Substitutions in a nanobody against an ABM domain-containing protein

The target is an ABM domain-containing protein from Pseudomonadota: MYVVTVEFVIKPSHLVAFLDAILENAESSLKEEPDCVHFDVCQSHEQPTHFFLYELYNSEMAFQEHLESKHYLEFIQTVGDWVESKEVKVWQRC

The starting nanobody, numbered sequentially along its chain, is: QVQLAESGGGLVQAGGSLRLSCAASGRGASLYAGGWFRQAPGKERDFVAGILVFDDGRYYADSVKGRFTITRDNYKNTLYLQMDSLKPEDTAVYYCKGIYKSYETGRLYGVWGQGTLVTVSS

Predicted starting complex, target first:
């Protein structure tokens, strides 16, 4: 399986709005993308501005389809100005 | 599953006040975060105010800071939005949203209320 991890640092004034947006994106990904197998959203208790996503896709192509989806594109447009940093890493599940 | 019901909307003159309530019912989850959004005619739904439960953080859109106050009554499972110094620009349908953590799965999920209309006349 193709694993994607994302770390977000979000501007403090937008934490609740971001949480709402990312959870809607996660729900849409799981409901609308048959090859999106898992999508966890985690928030750091020590640094509430920090989020960690753990995403599982059946293939690299499935992840590419996620990046082209309407719900993903809408999410990115919505939160873009709220993001201080974003780091994406990809992994092979052994 | 949790269900949300808003109340307290209505017609008010500019400079006036309203208090919105969002009562939660149901079981199997605890509130992680909650808040209020609003939608004016022809506009998208915009964030107004929110609370993050684990650190009791309160968050406001710039357009309402100093005028609106979000509070939580944990005993009644109710969120409130106190709206003071209301302006015609605040006219919208106000929606409550709760983000809940399922006891069974540990996963977060969102719930919307039905909306309550606030009209501020000049």

All structures here are predicted, and the binding outcomes are computed from them rather than measured.

The first design combines L52→F in CDR2 with L108→F in CDR3. L52 only grazes the target's V16, L19, Q43 and P48, while L108 rests on target L23. With this pair, predicted binding gets better. F52 settles against target L15, V16 and Q43, perhaps filling space that leucine leaves open, and F108 stays on L23. Both are carried forward into the parent, the best design so far.

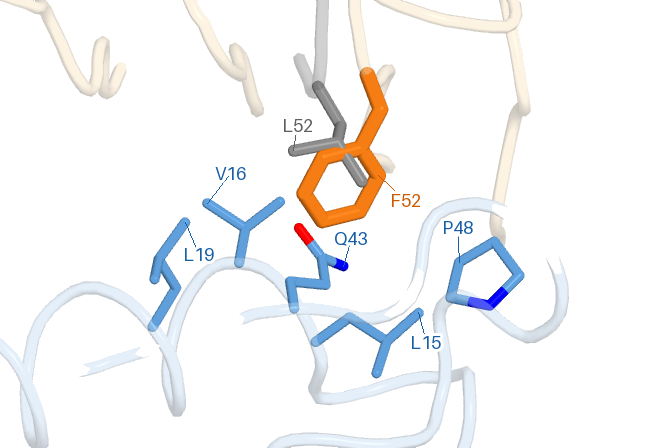
L52→F near target L15, V16 and Q43, with the old side chain gray, the new one orange and target residues blue. These views use one predicted model apiece and draw its polar contacts as dashes; the text goes by what most predictions agree on, which may be fewer bonds.

Next come F54→N in CDR2, where the ring lies against target Q43, H45 and P48, and R107→Q in CDR3, where arginine brushes target L30. The variant is predicted to be a far worse binder than the parent. No reliable complex emerges, possibly because asparagine cannot cover the same surface.

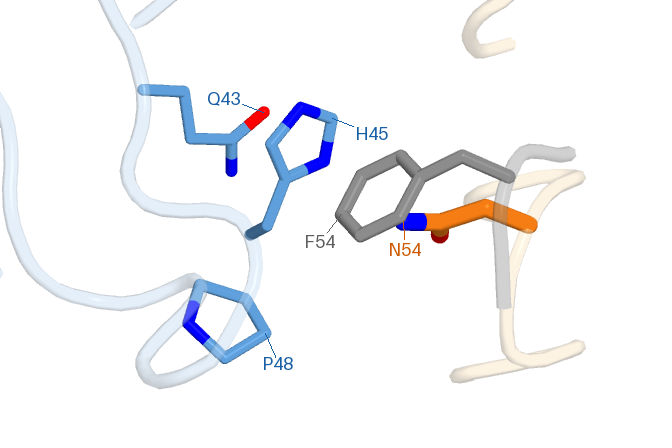
F54→N beside target Q43, H45 and P48.

F54→A replaces the same ring, alongside D55→N at a neighbor that skims target P48. Modelled binding falls far short of the parent's. N55 still skims P48, but A54 makes no lasting contact and the binder's Y32 loses a hydrogen bond to target H45. A methyl group is probably too short here.

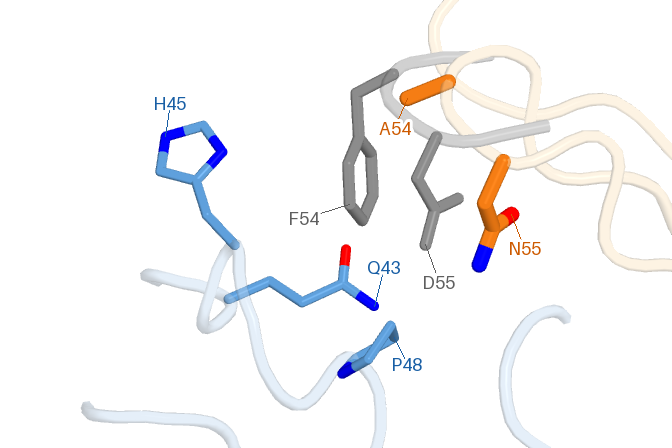
F54→A and D55→N near target Q43, H45 and P48.

A33→L in CDR1 and G110→T in CDR3 enlarge residues that lightly touch target V16 and D20, respectively. Against the parent, they are predicted to leave a much poorer binder. Its placement is uncertain, and either site may lack room.

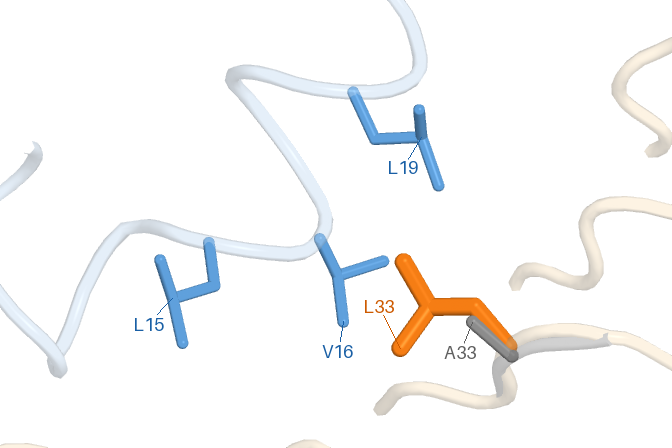
A33→L overlaid on the parent's pose, near target L15, V16 and L19.

Y59→Q alters a CDR2 residue lying on target P12 and L15, and K101→Y a CDR3 residue with no persistent contact. In predicted binding, this design is superior to the parent. Q59 meets target S13 and L15 and hydrogen-bonds to the backbone of V16, while Y101 stays clear. The flexible amide is the likelier contributor, though it is not isolated. Both substitutions join the parent.

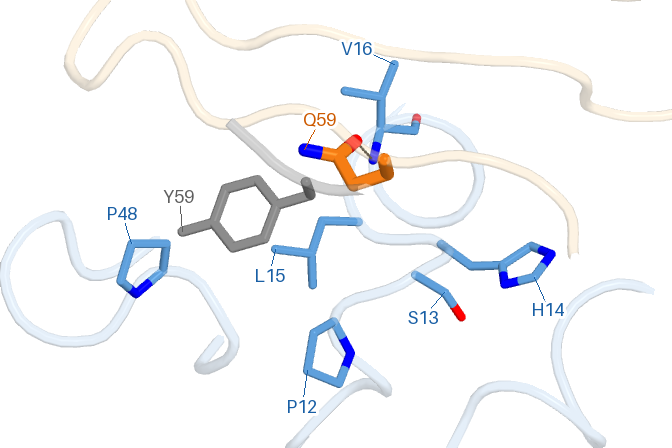
Y59→Q beside target P12 through V16 and P48.

F54→I exchanges the ring on target Q43, H45 and P48, while Q59→Y reverts the residue bonded to target V16. Following these changes, the nanobody is expected to bind far less tightly. I54 reaches only H45, and Y59 returns to P12 and L15 without the backbone bond. Either loss could be responsible.

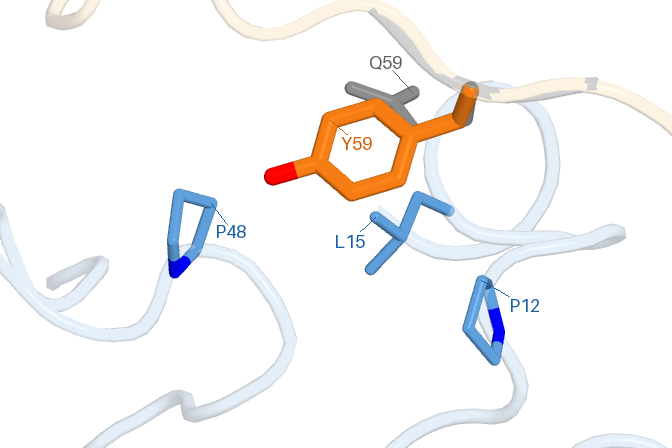
Q59→Y near target P12, L15 and P48, with the parent overlaid on the new pose.

F54→R puts a charge in place of that ring, and F108→L restores the original residue against target L23. Here predicted binding stays about where it was. R54 hydrogen-bonds to the backbone of target H45, which may offset the lost packing, and L108 only grazes target L19 and L23. The parent is retained.

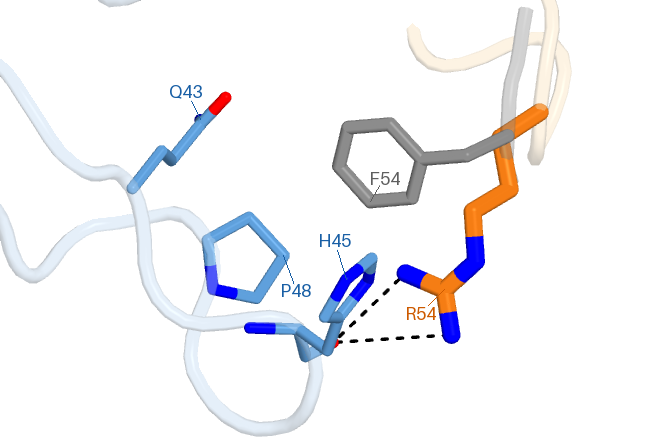
F54→R beside target Q43, H45 and P48.

F54→R is then paired with G34→A in CDR1, where glycine lies at the edge of target V16. The variant is modelled as about as good a binder as the parent. A34 remains marginal, while R54 leans on target H45 and hydrogen-bonds to it, backbone included. Arginine's reach seems to make it a workable alternative, but the parent is unchanged.

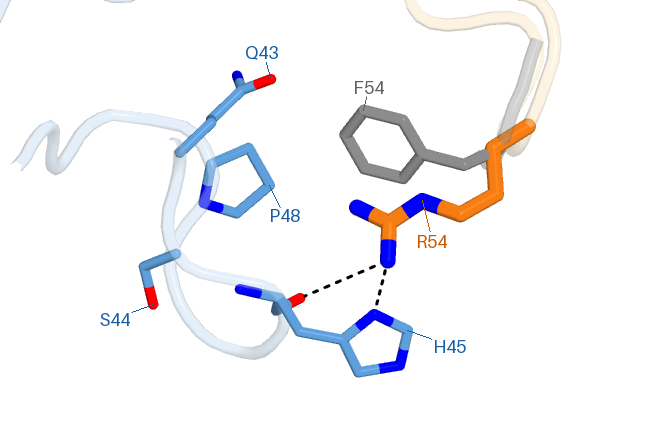
F54→R beside target Q43, S44, H45 and P48.

In CDR2, G50→Y changes a residue just touching target V16, and F52→Y adds a hydroxyl to the ring against target L15, V16 and Q43. The variant greatly underperforms the parent in predicted binding. No dependable pose is found, and crowding around V16 is a plausible cause.

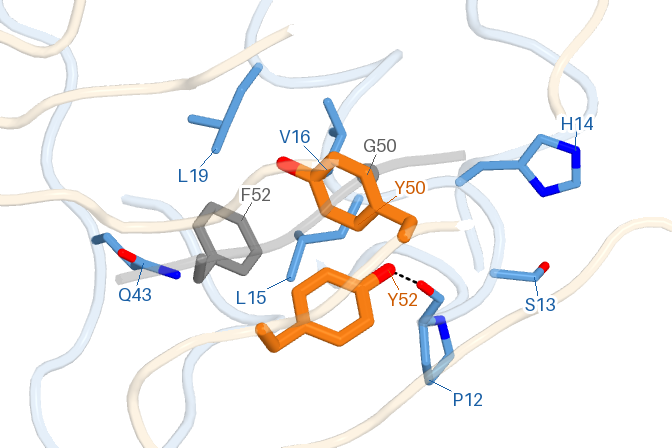
F52→Y and G50→Y near target P12 through V16, L19 and Q43.

Y32→S shortens a CDR1 residue that contacts target L19 and hydrogen-bonds to Q43 and H45. It comes with I99→Y in CDR3, where isoleucine sits against target L19, D20 and L23. The pair is predicted to give a much poorer binder. The complex is ill-defined; serine may be too short, or tyrosine too bulky for the target helix.

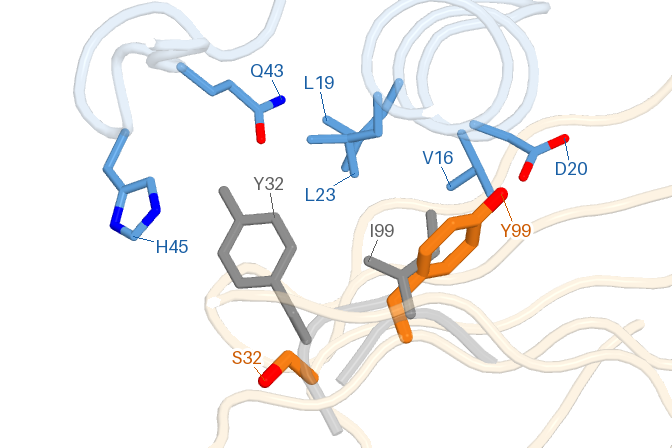
I99→Y and Y32→S overlaid on the parent's pose, near target L19, D20, L23, Q43 and H45.

G34→I adds a branched side chain near target V16, and K97→G removes the CDR3 lysine that forms a salt bridge with target D20. For binding, the result is modelled as far inferior to the parent. It has no convincing pose, which could reflect the missing charge, crowding at position 34, or both.

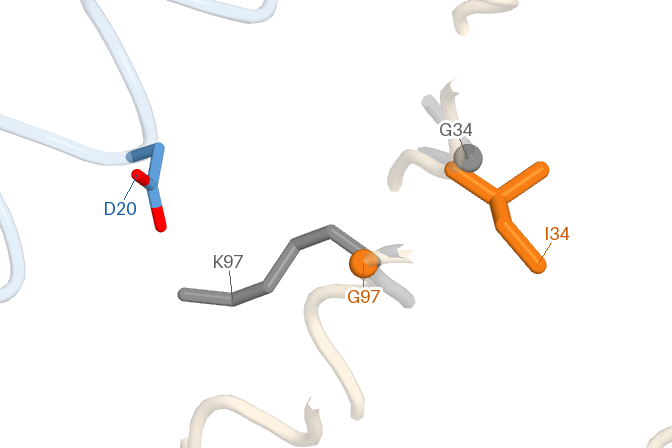
K97→G and G34→I overlaid on the parent's pose, with target D20.

A29→G alters a CDR1 residue with no regular target contact, and F108→L again replaces the ring on target L23. After these substitutions, the nanobody is expected to bind more tightly. G29 stays off the target, while L108 now fits against both L19 and L23. Because F108→L brought no gain alongside F54→R, the contacts do not fully explain this result. The design becomes the parent.

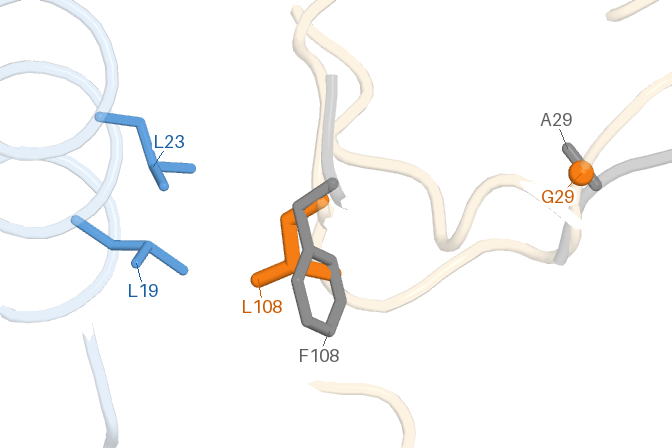
F108→L and A29→G, with target L19 and L23.

Y32→M replaces the tyrosine spanning target L19, Q43 and H45, and G34→L enlarges the glycine near target V16. In this case, predicted binding gets much worse. The model finds no trustworthy arrangement. Methionine lacks the hydrogen-bonding hydroxyl, and leucine may not fit where alanine appears to.

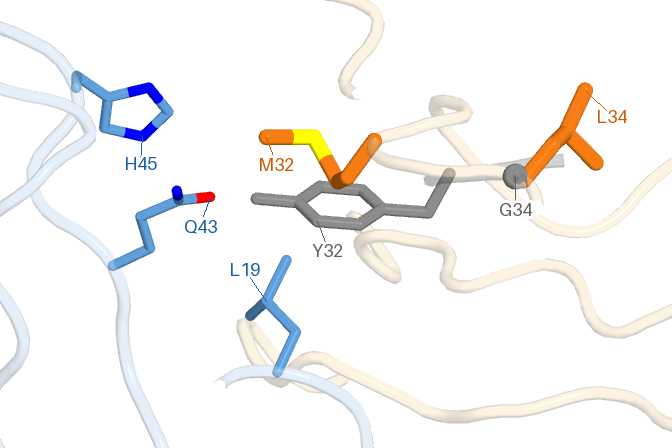
Y32→M and G34→L near target L19, Q43 and H45.

F52→R changes the ring against target L15, V16 and Q43, while R107→Q neutralizes an arginine that now forms a salt bridge with target D40. The variant is predicted to be a far weaker binder than the parent. Its position is unresolved. A charge may suit this largely nonpolar patch poorly, but R107→Q is common to this setback and an earlier one.

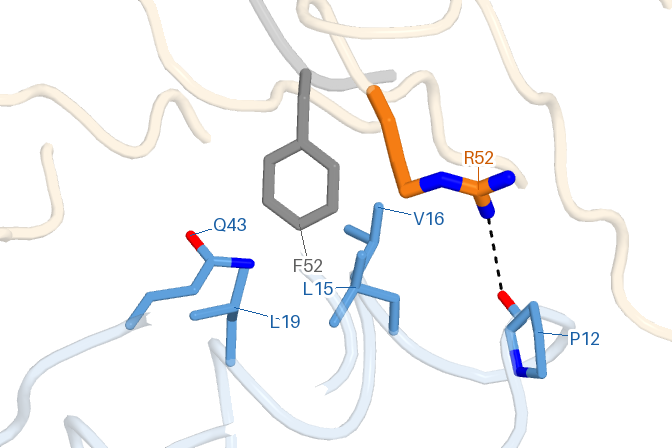
F52→R near target P12, L15, V16, L19 and Q43.

Y32→W and F54→Q alter two rings that share target Q43 and H45, with Y32 also on L19 and F54 on P48. Computed binding trails the parent's. W32 keeps only the hydrogen bond to Q43, and Q54 bonds to the H45 backbone. These polar links apparently do not make up for the lost packing.

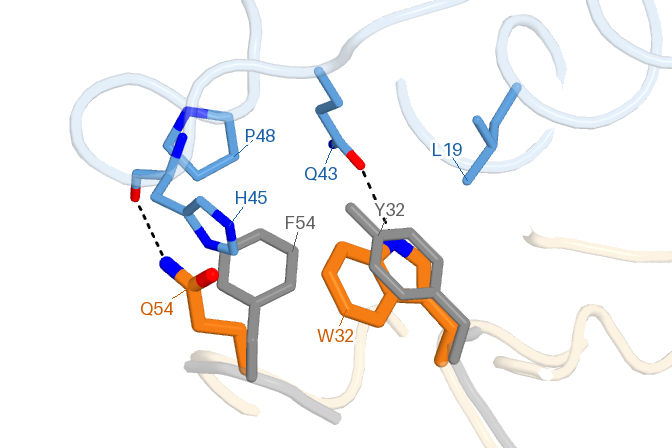
Y32→W and F54→Q near target L19, Q43, H45 and P48.

Q59→V replaces the amide bonded to the backbone of target V16, and K97→Y the lysine paired with target D20. Together they are predicted to leave a much poorer binder than the parent. No credible pose results, perhaps because valine cannot make the hydrogen bond and tyrosine cannot make the salt bridge.

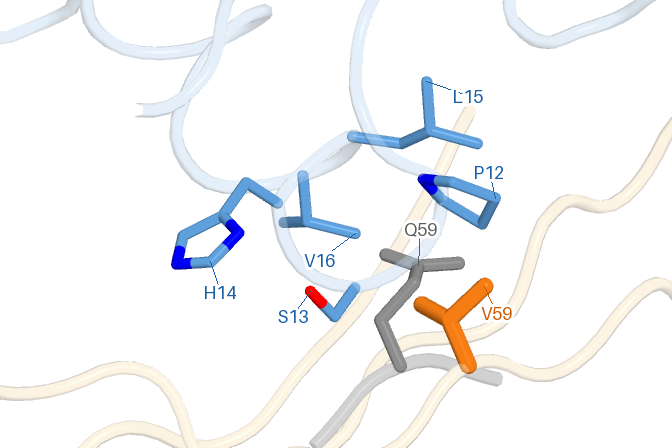
Q59→V beside target P12 through V16.

The best design overall carries A29→G, L52→F, Y59→Q and K101→Y. It is predicted to bind far better than the starting nanobody, through a confidently modelled interface. Its sequence is: QVQLAESGGGLVQAGGSLRLSCAASGRGGSLYAGGWFRQAPGKERDFVAGIFVFDDGRQYADSVKGRFTITRDNYKNTLYLQMDSLKPEDTAVYYCKGIYYSYETGRLYGVWGQGTLVTVSS

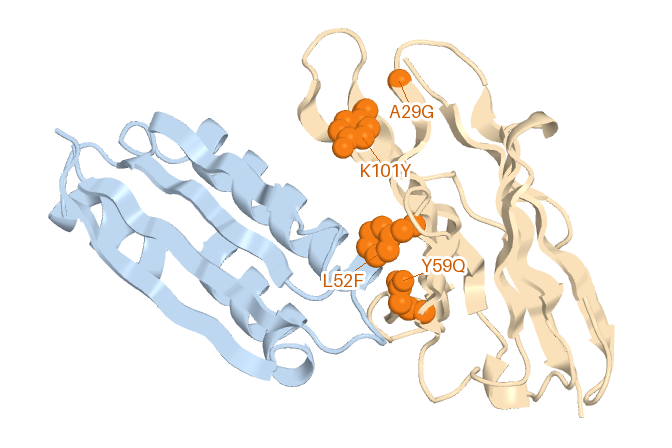
The final complex, with the target pale blue, the binder pale orange and side chains that differ from the start as orange spheres.

The predictions favor nonpolar cover for the target helix running from L15 to L23, supplied by binder F52, I99 and L108 with framework F37 and F47. Around it, they favor a tyrosine at binder position 32 for target Q43 and H45, a glutamine at 59 for the V16 backbone, and positive charges at 97 and 107 for D20 and D40. Position 54 appears to need phenylalanine, or an arginine reaching target H45. Since substitutions come in pairs, each preference is an inference. The designs argue against small side chains at 54, bulky ones at 33, 34 and 50, and removing either salt bridge.